Interviewer: A tryptophan in a loop, beside a patch of helical leucines and alanines, marks this site on cytokinin riboside 5'-monophosphate phosphoribohydrolase from an unclassified member of the Parcubacteria group.

The target is: MAERKKICVFCSSNDALDQTHRAAARLLGRLIGEAGFDLIWGGCDIASMGDVARGVQEARGQAIGVITQYFVDRGLAFRAADELILAPDLHERKKLMQQRADGFIILPGGFGTLDELFHVFTEQIIRMKAGKSTQPIVILNWASFFDGLGSFFEHLYREKVADESYRSLYYLADSPDSAVGYLRQSL

The starting minibinder, 66 residues long, is: VTEDDIQHFGRLARSYREEQRELRKLYRKHRKAGNKKKAANAKQMMRLAREFYLRAKRAFEEAKRQ

Structure prediction before any mutation:
């Protein structure tokens, strides 16, 4: 059986982001499914996490959630998921999500989302240094949300504390369409 | 093309049309509030939703012809 490529989406569970970010997440989900990809994500029905999963299923992709018992007990599980994998803690949840994915999209979010980004980014640095193939990382810079992060990355390169070759490990996308387009080209 | 494909493209087109309606409400809300940045973001998302609505609608009509 040929398995569909799986895109891991990291996004905020915080409701504070305005509705255009949630619309972008739902459009992103539809484009993931239309591209023939399936979704790996945090498995919760909250904010953009719920929106991306609904979008994927609207486009006949599968939504595969990795969730902790803590969120299940609080009634936050996306119950319509095609699969829910229970992880014992947040560390294992992040590891399982990365292991099952072929590529990554980071949506606007807070420090938990940034932790997830840097987890997969440093793995790609390790792979690159080992001469192994890397997995594509897309940072969805919708509404300029990540402009500051992009500027800070460039500062790290200028200070020579990060190798400029690492710039090739990620793509700052301005829209959901360009994010999925990059992954279609990369996978 | 299957009957499932026809229904799929139809549902997808309706989903994008519904999204356009919600984004239009959001655009008007932010415009009335004087929030130019949020209004511009809503308008940009409306344009994207319309683009993908048209793609889905074309796919639906083509699937019905086959």
């Amino acid at each position: 059986m040929a398995e569909r490529k799986k895109i891991c989406v990291f996004c905020s569970s915080n409701d504070a982001l305005d509705q255009t970010h949630r619309a972008a997440a739902r459009l992103l989900g539809r484009l993931i499914g239309e591209a023939g990809f399936d979704l790996i994500w945090g498995g919760c029905d909250i904010a953009s996490m719920g929106d991306v999963a609904r979008g994927v299923q609207e486009a006949r992709g599968q939504a595969i959630g990795v969730i902790t018992q803590y969120f299940v007990d609080r009634g936050l599980a996306f119950r319509a998921a095609d699969e829910l994998i229970l992880a014992p803690d947040l560390h294992e949840r992040k590891k399982l999500m990365q292991q099952r994915a072929d590529g990554f999209i980071i949506l606007p979010g807070g420090f938990g989302t940034l932790d997830e980004l840097f987890h997969v980014f440093t793995e790609q640095i390790i792979r690159m240094k080992a001469g192994k193939s890397t997995q594509p990382i897309v940072i969805l810079n919708w509404a300029s949300f990540f402009d500051g992060l992009g500027s800070f990355f460039e500062h790290l390169y200028r200070e020579k504390v990060a190798d400029e070759s690492y710039r090739s490990l990620y793509y700052l996308a301005d829209s959901p369409d360009s994010a999925v387009g990059y992954l279609r080209q990369s996978l | 093309v299957t009957e499932d494909d026809i229904q799929h493209f139809g549902r997808l087109a309706r989903s994008y049309r519904e999204e356009q309606r919600e984004l239009r409400k959001l655009y008007r809300k932010h415009r009335k509030a004087g929030n130019k940045k949020k209004a511009a973001n809503a308008k940009q998302m409306m344009r994207l939703a319309r683009e993908f609505y048209l793609r889905a609608k074309r796919a639906f009509e083509e699937a019905k012809r086959q």

How do they meet?

Designer: The structures and binding effects are all computed rather than measured, so they may be mistaken. That tryptophan is the target's W142, and the binder's second helix rests Q44, M45 and L48 against it. The first helix runs past the target's charged R30, E34, E58 and R60. Each candidate is made from, and compared with, the best design so far, called the template.

Interviewer: What does S15L do in the binder's first helix?

Designer: The serine hydrogen-bonds to the target's R30 and E58. With leucine, the candidate is predicted to bind far more tightly and becomes the template. L15 gives up those bonds and lies against E58. Covering the glutamate's carbon stem is probably worth more than polar bonds that compete with water.

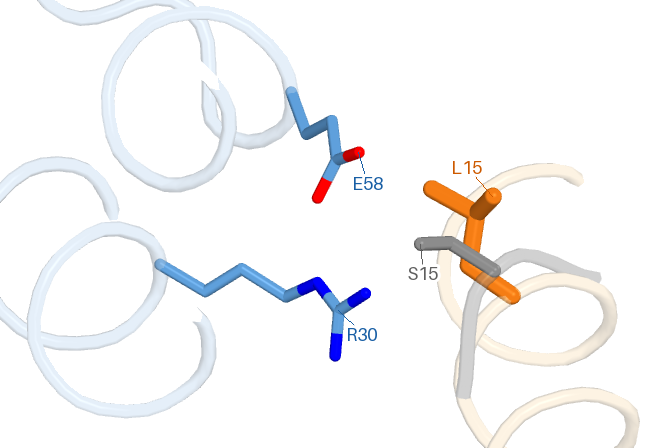
S15L beside target R30 and E58, with the old side chain gray, the new one orange and target residues blue. Only one of the repeated predictions is pictured each time, with dashes for its possible hydrogen bonds; the description keeps to bonds found in a majority of the models.

Interviewer: And L12Y, a turn away?

Designer: L12 rests against the target's E34. The modelled interface deteriorates sharply, and the binder has no reliable placement. The aromatic ring may be too bulky for this spot.

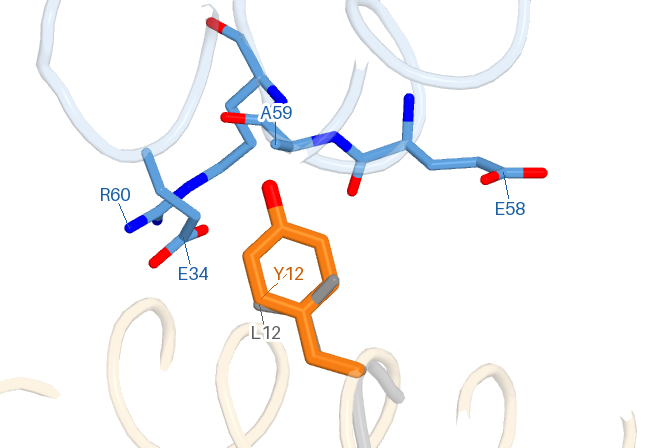
L12Y laid onto the template's pose, with target E34, E58, A59 and R60.

Interviewer: What about R55E, in the second helix?

Designer: R55 has no consistent contact with the target. The candidate is predicted to bind much more weakly, and its position is uncertain. Direct contacts don't explain this, though another acid near the target's D177, already close to the binder's E51, could add repulsion.

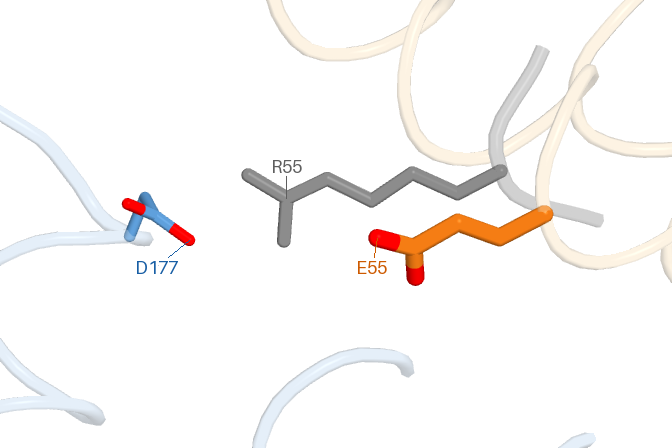
R55E shown with target D177.

Interviewer: How does L15M compare?

Designer: The template's leucine leans on the target's E58. With methionine, the modelled interface deteriorates, so leucine stays. M15 still touches E58, but its flexible, unbranched chain may fit less snugly or cost more to hold still.

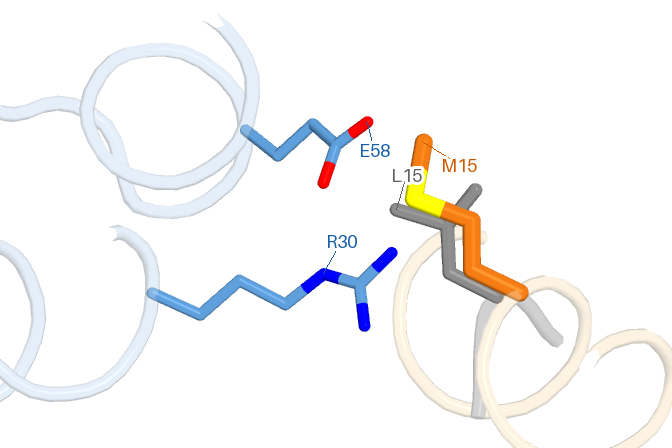
L15M beside target R30 and E58.

Interviewer: What happens with K37L?

Designer: K37, in the second helix, only grazes the target's loop residue A143. Predicted binding is far weaker, with no dependable bound arrangement. So faint a contact hardly explains that, although lysine's reach or charge may matter here.

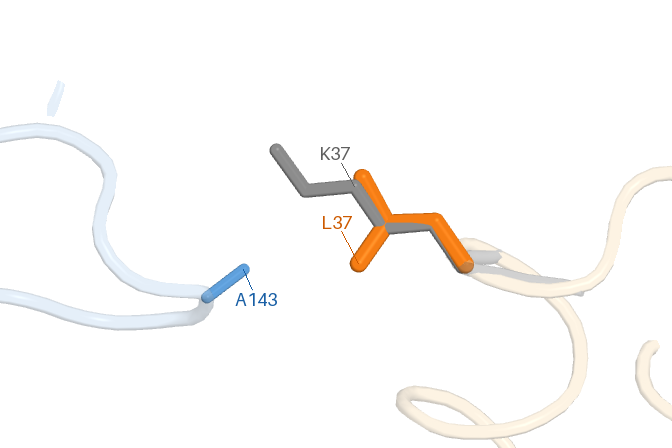
K37L laid onto the template's pose, near target A143.

Interviewer: And L48F, next to the target's tryptophan?

Designer: L48 sits against the target's L27 and W142. The modelled interface deteriorates greatly. Phenylalanine keeps those partners and also reaches S175, while the binder's N41 loses its contact with the target's A143. The larger ring may nudge the helix out of position, so an added contact need not mean a better fit.

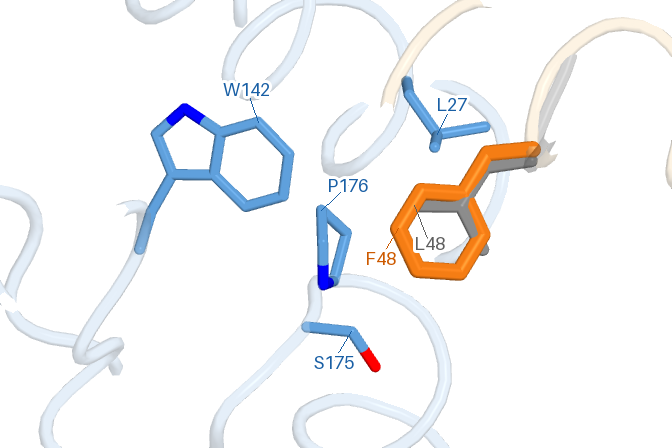
L48F among target L27, W142, S175 and P176.

Interviewer: What does L15Q bring?

Designer: It replaces the leucine lying against the target's E58 with an amide. This candidate is predicted to bind far more weakly, and no trustworthy pose emerges. Taken with serine and methionine, that suggests position 15 prefers a nonpolar side chain, especially one of leucine's shape.

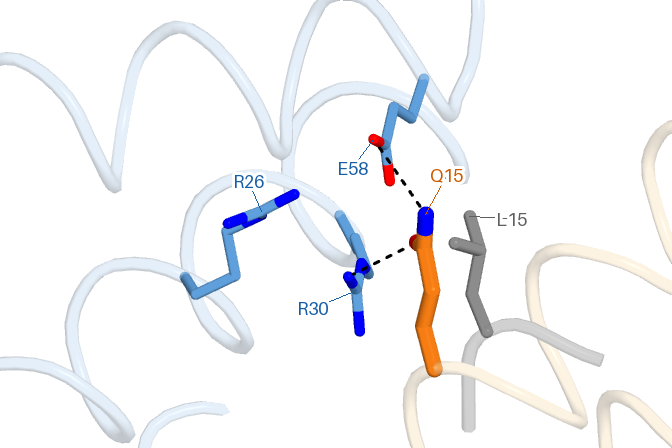
L15Q with target R26, R30 and E58.

Interviewer: How about L12A?

Designer: That trims the side chain touching the target's E34 to a methyl group. The modelled interface deteriorates badly, leaving the binder's placement unresolved. Since tyrosine also fares poorly, size probably matters both ways, with alanine leaving a gap and tyrosine crowding the site.

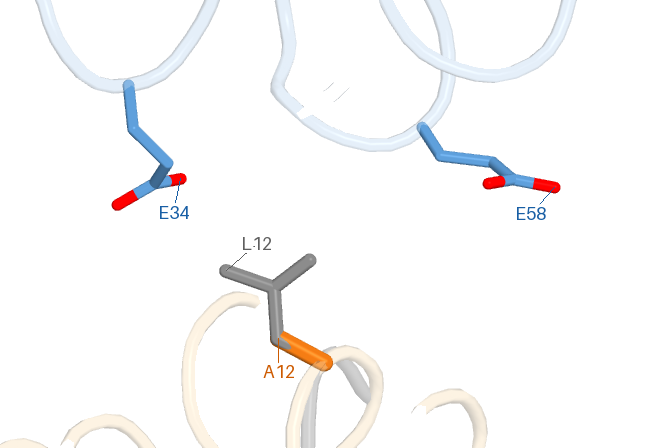
L12A laid onto the template's pose, beside target E34 and E58.

Interviewer: What follows from M45P?

Designer: In the template, M45 nestles among the target's A23, A24, L27 and W142. Much weaker binding is predicted, without a convincing docked structure. Proline lacks the backbone hydrogen a helix uses for bonding, so it likely distorts the second helix while also removing methionine's nonpolar reach.

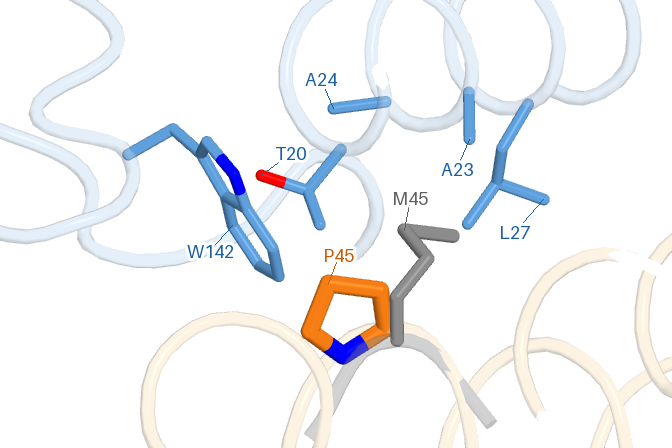
M45P laid onto the template's pose, among target T20, A23, A24, L27 and W142.

Interviewer: And Y16H, one ring for another?

Designer: Y16, in the first helix, lies against the target's L27 and R30. With histidine the modelled interface deteriorates severely, and new contacts can't be assigned with confidence. The smaller, more polar ring probably covers the leucine and the arginine's stem less well.

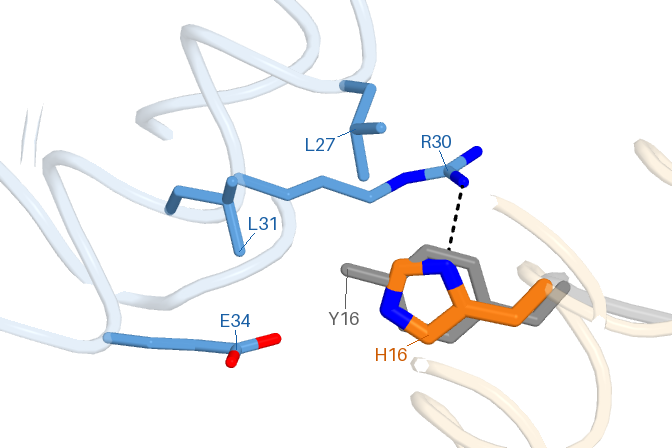
Y16H with target L27, R30, L31 and E34.

Interviewer: Where does L48N lead?

Designer: It replaces the leucine touching the target's L27 and W142 with a similarly sized amide. The candidate is predicted to bind much more weakly and finds no clear pose. Asparagine's polar groups would probably lack partners there. Together with phenylalanine, this suggests that both size and nonpolar character count.

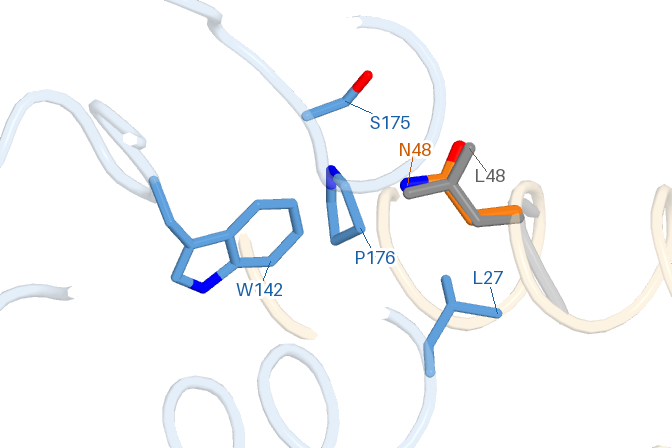
L48N laid onto the template's pose, among target L27, W142, S175 and P176.

Interviewer: What is the effect of R55H?

Designer: This arginine has no regular partner on the target. The modelled interface deteriorates steeply, with the binding geometry in doubt. Histidine is mostly neutral, so added repulsion can't explain both changes at this position. Arginine may offset nearby negative charge or support the helix, but the contacts don't settle it.

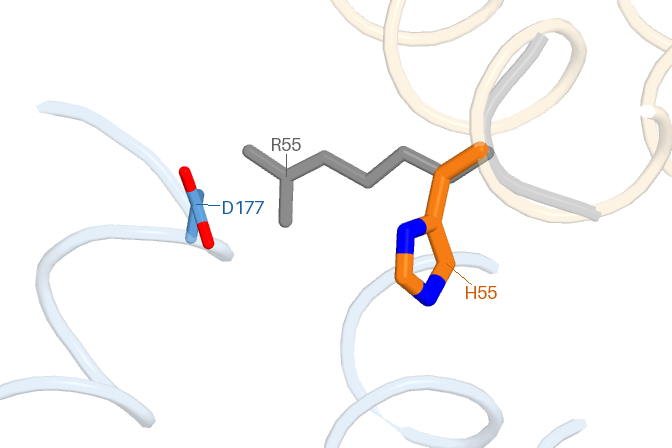
R55H laid onto the template's pose, with target D177.

Interviewer: What about H8W, in the first helix?

Designer: H8 hydrogen-bonds to the target's E34 and R60, and rests on A59 and R60. With tryptophan, the candidate is expected to bind far more weakly and can't be placed reliably. The double ring probably cannot reproduce histidine's compact hydrogen-bonding geometry.

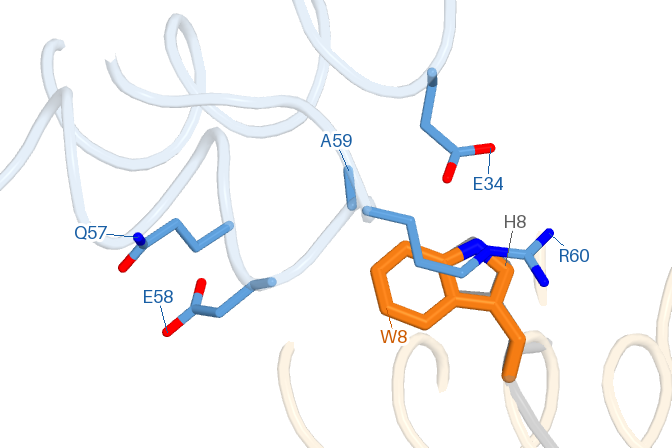
H8W laid onto the template's pose, with target E34, Q57, E58, A59 and R60.

Interviewer: And N41D, in the second?

Designer: N41 touches the target's T20 and A143. The modelled interface improves, making this candidate the template, with L15 retained. D41 keeps only the A143 contact. Elsewhere, the binder's L26 reaches the target's T20 and its K37 hydrogen-bonds to the backbone of A143, while its M45 loses touch with the target's L27. Aspartate, a helical turn from K37, may attract that lysine and orient it toward the loop.

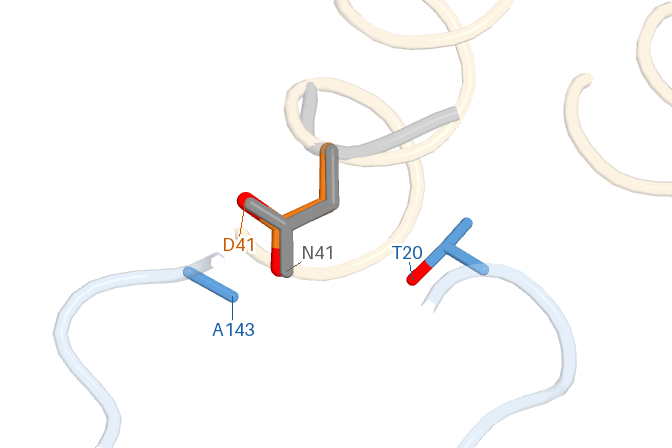
N41D beside target T20 and A143.

Interviewer: How does K37A fare?

Designer: K37 now makes that hydrogen bond to the target's A143 backbone. The candidate is predicted to bind far more weakly, with no well-defined pose. Neither alanine nor leucine offers a side-chain hydrogen bond or a charge, which suggests that lysine's charged tip matters, even in the earlier template where its contact is faint.

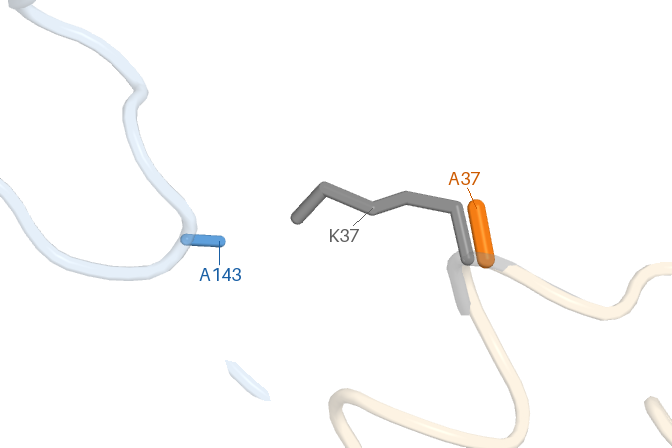
K37A laid onto the template's pose, near target A143.

Interviewer: What does E19D do?

Designer: E19, in the first helix, forms a salt bridge with the target's R30. The modelled interface deteriorates, so glutamate stays. D19 keeps the bridge, and the binder's Y16 gains a hydrogen bond to the target's E34. However, the binder's H8 loses its bond to E34, and its M45 leaves the target's A23. The shorter acid may hold the bridge only by shifting the binder.

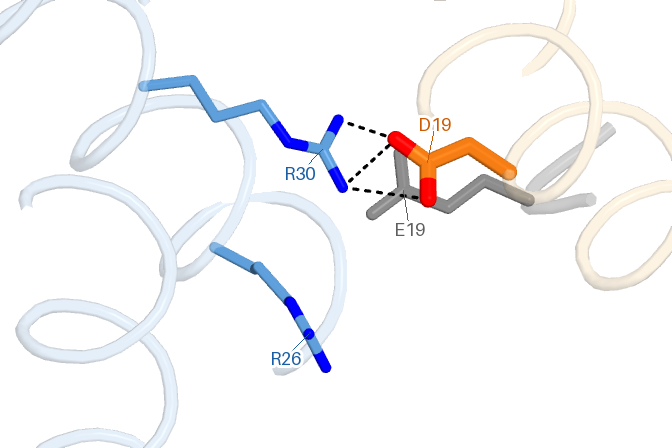
E19D with target R26 and R30.

Interviewer: Which design comes out best overall?

Designer: The one carrying S15L and N41D. It is predicted to bind far more tightly than the start, and its interface is modelled with confidence.

Its sequence is: VTEDDIQHFGRLARLYREEQRELRKLYRKHRKAGNKKKAADAKQMMRLAREFYLRAKRAFEEAKRQ

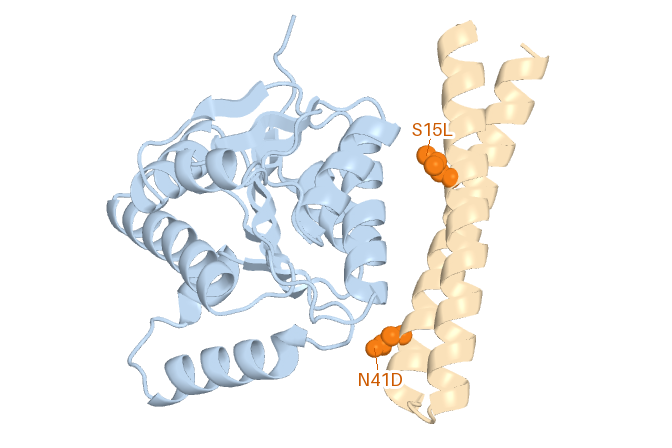
The whole final complex, with the target pale blue, the binder pale orange and the side chains from S15L and N41D as orange spheres.

Interviewer: So what does this target want from a binder?

Designer: The predictions favor closely fitted, largely nonpolar cover for the target's A23, A24, L27 and W142, supplied by the binder's M45, L48 and Y16. The binder's F52 and Q44 join that patch, though no change tests them. Leucine is also favored at binder positions 12 and 15, against the target's E34 and E58, a reminder that charged residues offer carbon surface too.

Among the polar contacts, the predictions favor a compact histidine at 8 for the target's E34 and R60, a full-length glutamate at 19 for its R30, and lysine at 37 with aspartate at 41 beside its A143. They also favor keeping the binder's R55, despite its lack of a steady partner. They argue against larger rings at 8, 12 and 48, smaller side chains at 12, 16 and 19, polar ones at 15 and 48, proline at 45, and removing the positive charge at 37 or 55.